The target is a thiamine-binding protein domain-containing protein from Bifidobacterium.

Target sequence: MNESKQINRNAVRQEVPTDPETGKPYINTVAAVAIAPSGVGAELSEYVSQAVAVIRDSGLPNETNAMFTNIEGDLDDVLRVVRDATMKLAEQGYRTGVTLKLDIRPGFSGQLTEKSKLVDELLAE

Starting nanobody, numbered sequentially along the chain: QLQLVESGGGLVQAGGSMRLSCAASRNVYFMVVGWHRQAPGKQRELVAKIYDEDIDYADSVKGRFTISRDNTKNTVYLQMNSLKVEDTAVYYCAAYEKWNMKYYWGQGTQVTVSS

Folding the sequences together gives this model.
């Protein structure tokens, strides 16, 4: 066995669950994503809604706010949804901008609402 | 909530073919969707499942059955060829939602293979 015991690479880490039906690691991921074309002028909201519809139709937990559509799921599924939403515009030939932030927390679930809920509880004290 | 409705079952002669359909009430693309069967006096067993591009079959049906899906109709199919009497069972559609670890089951459809 080879290890660098002098390096604490993961002082706070979670055991990674395996999904029983796929046999693959389940890597819980929350994403904030904004997808928009460039150069479409006044019809920007129509094109943005096409991309957002892909996310909403995915079946993954999601919510849309003023700046982002948030989604939660397994990392592979989240990235596929983002890719599919991006393709909705890119396949039509639009220059497409994507802003994506991932918060990857193996071993967690329900994070789309838990962060906001915890903050609300702390501020109410 | 997700509803699954199976159709296409019935009576067929050995060596024949039959296609089962499972209509879902919403998008199941990111779920593990599959078919199980239960013969009289036996435990329910997996027949086939599909997730993304990954497909698994029970050894007893490999080469004879094909699972597929049409995401525009939220429907999953099981094409059953070269049917044998031992394929006689109630066939159930199942979907597994990974993010909440929840299973959904249909009511089942009877497949009877006569010799």

All structures and binding outcomes described here are predictions from modelled complexes, not measurements.

The first trial combines Asn27→Lys in the binder's CDR1 with Trp99→Ser in CDR3, and ranks far lower than the starting design. Lys27 lies against target Asp57 and Ser58 but lacks the asparagine's hydrogen bond to the Asp57 backbone. The small Ser99 gives up the tryptophan's packing on target Pro61. Either loss could contribute.

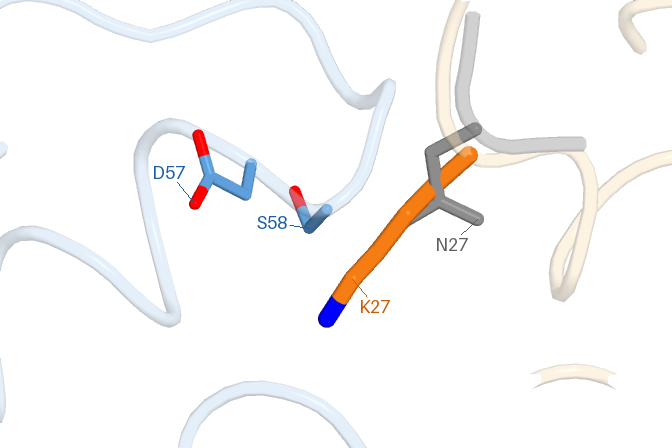
Asn27→Lys, with the old side chain in gray, the new one in orange, and target Asp57 and Ser58 in blue. Each close-up shows one of several predicted models, with close polar atoms joined by dashes; the text follows the consensus of the predictions, so the two can differ.

Phe30→Lys in CDR1 with Glu97→Tyr in CDR3 is predicted to impair binding severely, and the model cannot place the variant reliably. Glu97 only grazes the target, whereas Phe30 rests on its helical residues Ser58, Asp77, Arg80 and Val81. Exchanging that ring for a flexible, charged chain is the likelier cause, although this is not isolated.

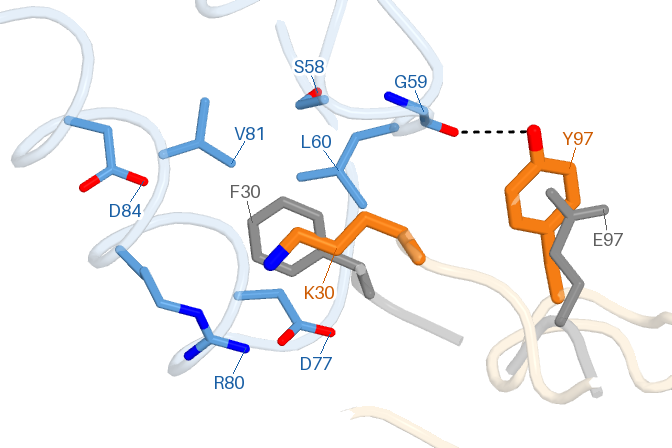
Phe30→Lys and Glu97→Tyr, with target Ser58, Gly59, Asp77, Arg80 and Val81.

Pairing Asn27→Thr with Tyr51→Phe in CDR2 leaves the ranking essentially unchanged, and neither mutation is kept. Thr27 loses the bond to the target's Asp57 backbone. Phe51 still touches target Thr22 but has no hydroxyl to offer Asp77, so these hydrogen bonds appear dispensable here.

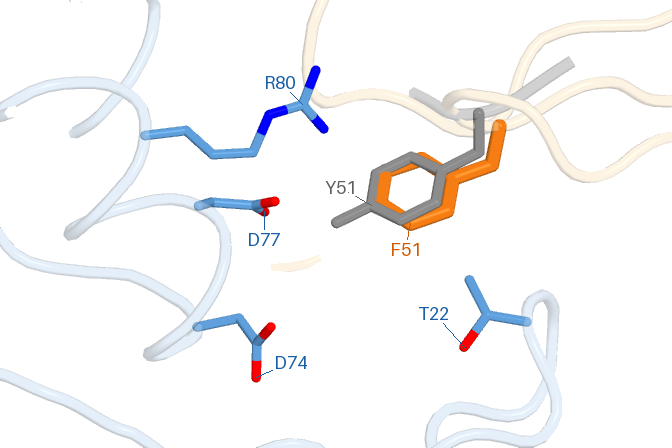
Tyr51→Phe beside target Thr22, Asp74, Asp77 and Arg80.

Tyr51→Thr alone scores about level with the start, which remains the running best. The shorter side chain loses the bond to target Asp77 and scarcely reaches Thr22. Even the ring seems unnecessary, though new contacts between binder Asn27 and target Ser58 may compensate.

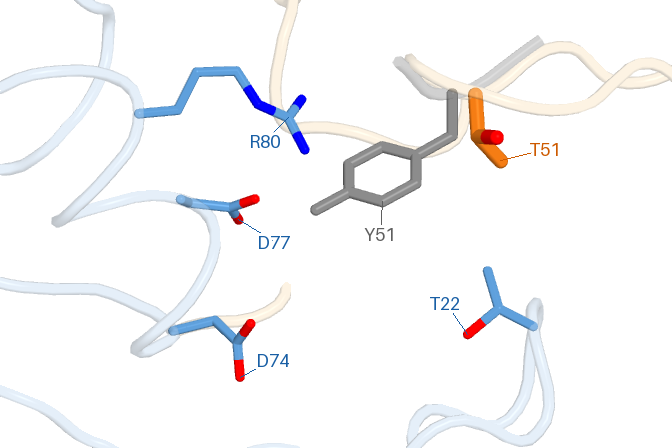
Tyr51→Thr beside target Thr22, Asp74, Asp77 and Arg80.

With Trp99→Phe, the nanobody is expected to be a weaker binder. The smaller ring still meets target Pro61 and adds Glu72, but binder Tyr29 loses its hydrogen bond to target Arg80, and binder Val32 leaves target Glu21. The cost may therefore arise away from the mutation.

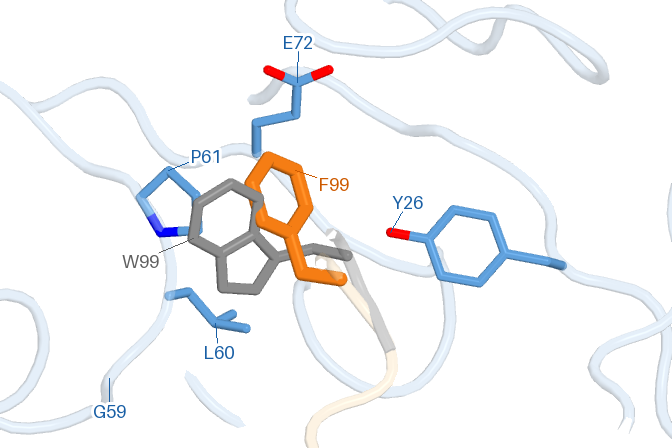
Trp99→Phe among target Tyr26, Pro61 and Glu72.

The CDR3 mutations Tyr96→Lys and Trp99→Ile together are predicted to improve binding, and give the new running best. Where Tyr96 packs against the target's loop residues Asp19 and Glu21, Lys96 forms salt bridges with them, a natural match for an acidic surface. Ile99 trades target Pro61 for Tyr26, Glu72 and Ser109. The whole binder also shifts, so the gain need not be local.

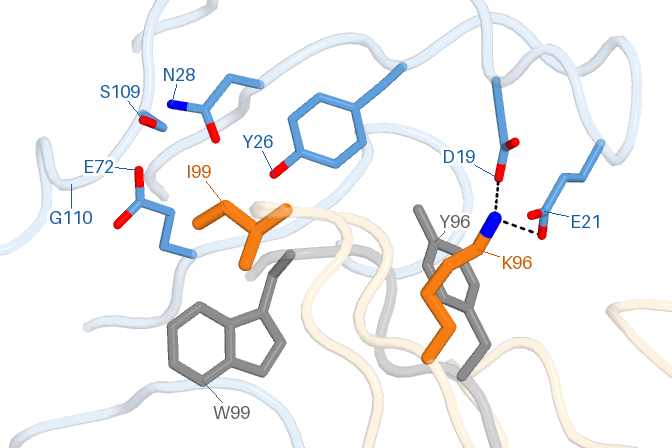
Trp99→Ile and Tyr96→Lys, with target Asp19, Glu21, Tyr26, Glu72 and Ser109.

Lys96→Tyr, with Ile99 retained, scores below the running best. Packing on target Pro20 and Glu21 replaces the salt bridges to Asp19 and Glu21. Lysine is thus preferred in this background, plausibly for its charge, and is carried forward.

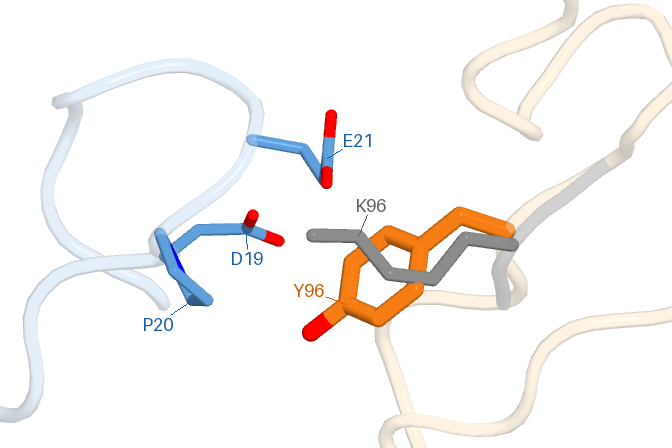
Lys96→Tyr beside target Asp19, Pro20 and Glu21.

A variant carrying Arg26→Asn and Val32→Asp in CDR1, Lys49→Asn in CDR2 and Met101→His in CDR3 is much less likely to bind, by the model. It has no dependable pose. In the running best, Arg26 and Lys49 bond to the target backbone at Gly59 and Glu21 respectively, while Val32 touches target Thr22 and Met101 target Asp19. Removing positive charges and adding a carboxylate near this acidic loop may be unfavorable.

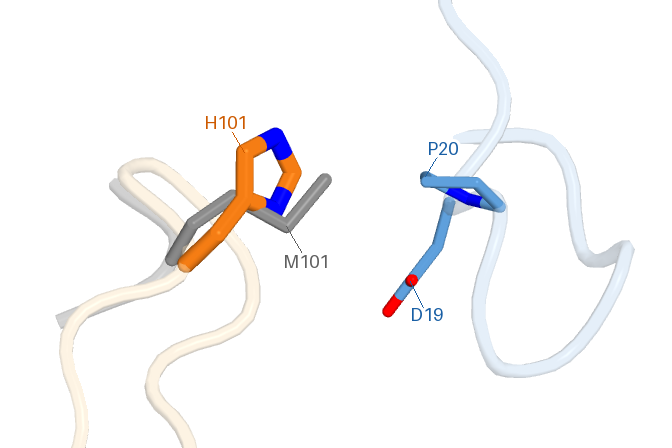
Met101→His near target Asp19 and Pro20, with the variant laid onto the earlier design's pose.

Glu97→Gln with Ile99→Trp ranks far lower, again without a trustworthy complex. Glu97 has no stable target partner in the running best, while Ile99 sits against target Tyr26, Glu72 and Ser109. The contacts do not explain so large a drop, particularly as the starting design accommodates Trp99.

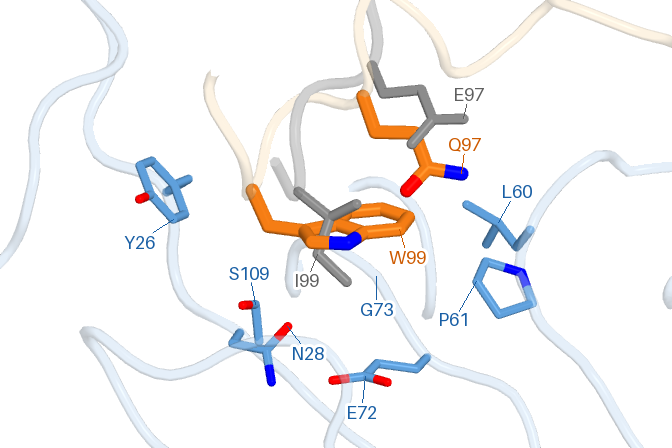
Ile99→Trp and Glu97→Gln, with target Tyr26, Pro61, Glu72 and Ser109.

On its own, Asp52→Tyr in CDR2 is predicted to impair binding greatly. Locally the exchange looks favorable: a carboxylate close to target Asp77 gives way to a tyrosine that bonds to that residue and packs against both it and Arg80. Elsewhere, however, binder Asn27 and Lys49 lose their bonds to the target backbone, and Val32 leaves target Thr22. With other contacts gained as well, these losses are only a tentative explanation.

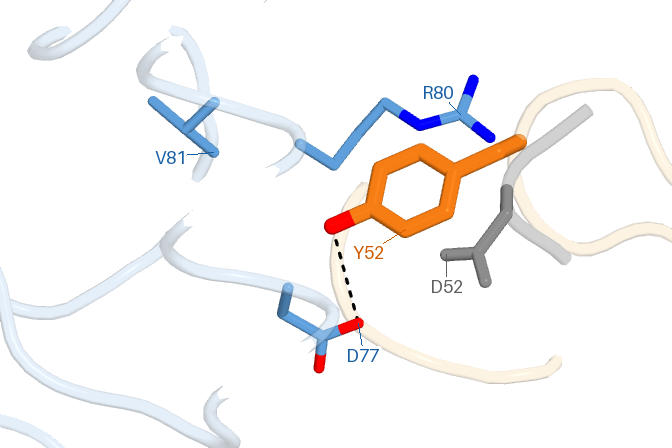
Asp52→Tyr near target Asp77, Arg80 and Val81, with the old binder laid onto the new pose.

The combination of Phe30→Tyr, Asp52→Tyr, Ile99→Trp and, in CDR3, Tyr103→Lys scores above the running best and replaces it. Tyr30 keeps a ring on target Ser58, Arg80 and Val81 and adds a hydrogen bond to Asp84. Tyr52 again bonds to target Asp77, Trp99 lies on target Tyr26 and Pro61, and Lys103 turns a hydrogen bond with target Glu21 into a salt bridge. No single mutation can take the credit, but the value of Tyr52 evidently has to be judged with its companions.

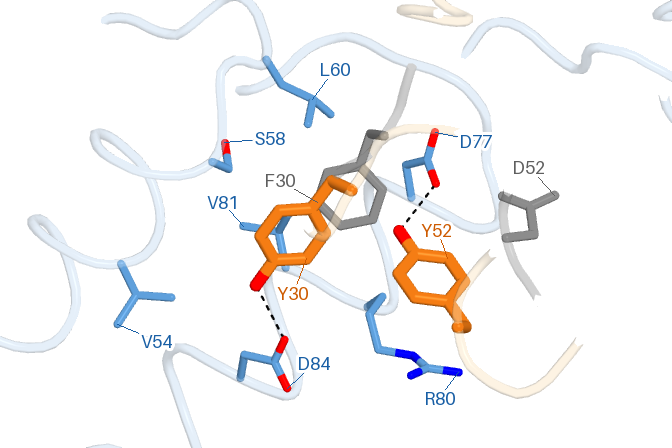
Phe30→Tyr and Asp52→Tyr, with target Ser58, Asp77, Arg80, Val81 and Asp84.

Introducing Tyr29→Lys and Tyr30→Trp in CDR1 with Lys98→His and Trp99→Tyr in CDR3 is expected to give a much weaker binder. Lys29 exchanges the bond to target Arg80 for a salt bridge with Asp84, but approaches the like-charged Arg83. Trp30 lacks the bond to target Asp84, His98 loses the salt bridge to target Asp74, and Tyr99 moves from target Pro61 toward Asp19. Several polar pairings thus change at once, and their effects cannot be separated.

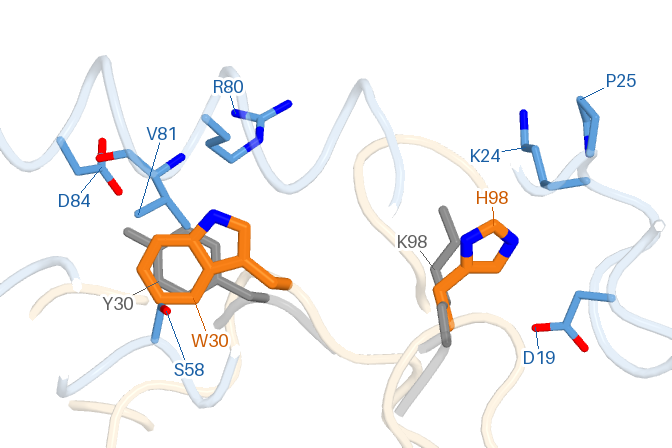
Tyr30→Trp and Lys98→His, with target Asp19, Ser58, Arg80, Val81 and Asp84.

Lys49→His makes no appreciable difference to predicted binding and is not retained. The lysine only brushes target Thr22 in this design, whereas histidine settles against it. That extra packing apparently adds little.

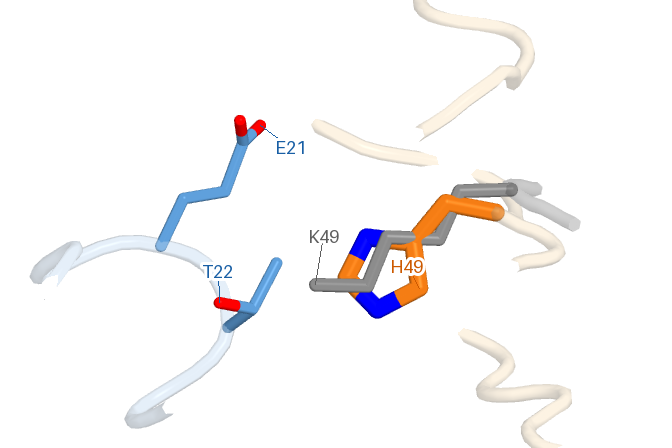
Lys49→His beside target Glu21 and Thr22.

Together, Asn27→Asp, Tyr29→Ser, Tyr30→Phe and Lys96→Asn rank far lower, and no reliable pose emerges. They remove side chains that bond to target Arg80 and Asp84 and pair with Asp19, and could place a negative charge beside target Asp57. Accumulated polar losses are a plausible cause.

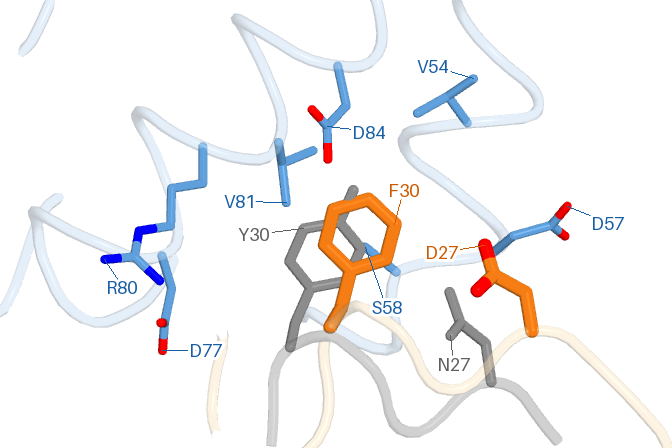
Tyr30→Phe and Asn27→Asp, with target Asp57, Ser58, Arg80 and Asp84.

Applied to the present running best, Lys96→Tyr makes the design more likely to bind, by the model, and is carried forward. Tyrosine replaces the salt bridge to target Asp19 with a hydrogen bond and packs against Asp19 and Glu21. Binder Lys98 gains a salt bridge to target Asp77, and Trp99 a bond to the target's Gly59 backbone. The same mutation ranks lower in the Ile99 background, where the tyrosine makes no bond to Asp19, suggesting that its worth depends on how CDR3 is seated.

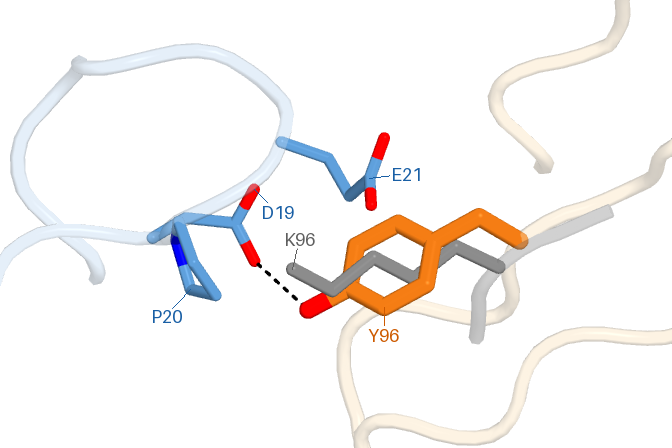
Lys96→Tyr with target Asp19, Pro20 and Glu21.

Lys98→Ser with Trp99→Ile scores below this running best. Serine keeps contact with target Tyr26 but cannot form the salt bridges to Asp74 and Asp77. Isoleucine still touches target Pro61, yet has no side-chain donor for the Gly59 backbone. Binder Tyr96 also loses its bond to target Asp19, so the effect may extend along CDR3.

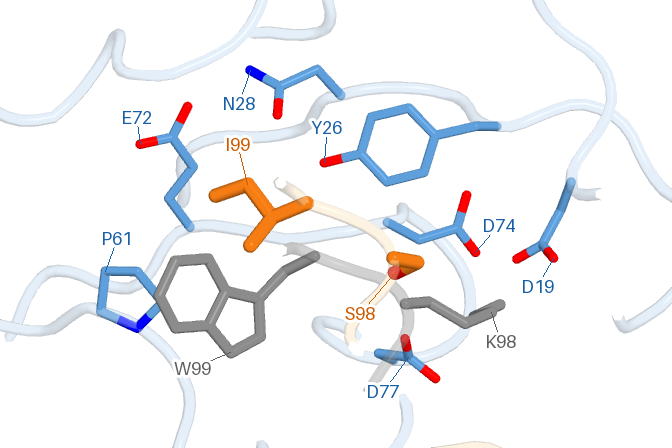
Trp99→Ile and Lys98→Ser, with target Tyr26, Pro61, Asp74 and Asp77.

The CDR2 mutations Lys49→His, Tyr52→Asp and Glu53→Tyr, joined by Lys98→Asn, are predicted to impair binding sharply. Position 49 remains marginal. Asp52 gains a salt bridge to target Arg80 as position 53 loses one, and Asn98 offers a hydrogen bond to target Asp77 in place of the bridges to Asp74 and Asp77. Lost charge pairing may contribute, as may the separation of binder Tyr29 from target Arg80.

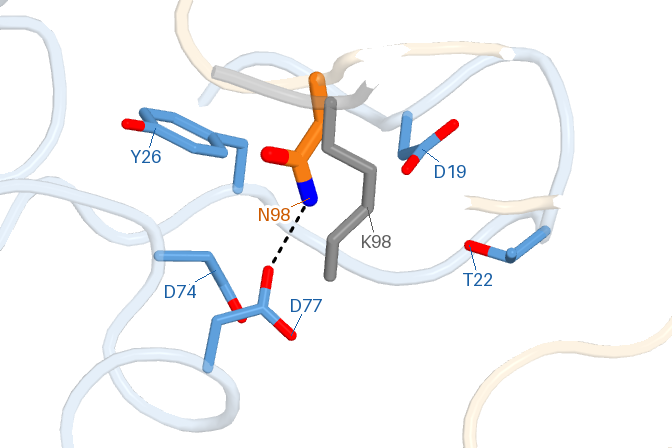
Lys98→Asn among target Asp19, Tyr26, Asp74 and Asp77.

The best design overall differs from the start by Phe30→Tyr, Asp52→Tyr and Tyr103→Lys, with Tyr96 and Trp99 restored, and ranks far higher than it.

Final sequence: QLQLVESGGGLVQAGGSMRLSCAASRNVYYMVVGWHRQAPGKQRELVAKIYYEDIDYADSVKGRFTISRDNTKNTVYLQMNSLKVEDTAVYYCAAYEKWNMKKYWGQGTQVTVSS

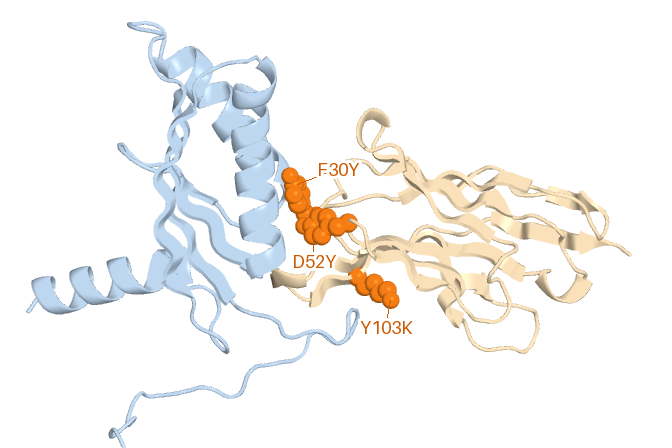
The final complex, with the target in pale blue, the binder in pale orange, and side chains that differ from the start as orange spheres.

Against the target's helices, the predictions favor aromatic side chains that also form hydrogen bonds. Binder Tyr30 covers target Ser58, Arg80 and Val81 and reaches Asp84, while binder Tyr29, Tyr52 and Glu53 gather around target Arg80. Against the acidic surface, they favor well-placed positive charge, with binder Lys98 at target Asp74 and Asp77 and binder Lys103 at target Glu21. In this setting, binder Tyr96 suits target Asp19, and binder Trp99 combines packing on target Leu60 and Pro61 with a bond to the Gly59 backbone.

Binder positions 49 and 51 tolerate the single substitutions tried, whereas preferences at 52, 96 and 99 appear to depend on the surrounding sequence. The predictions disfavor variants that remove the ring at 29 or 30, replace Lys98, shrink 99 to serine or add an acid beside the target's acidic loop, although each of these cautions rests on mutations made in combination.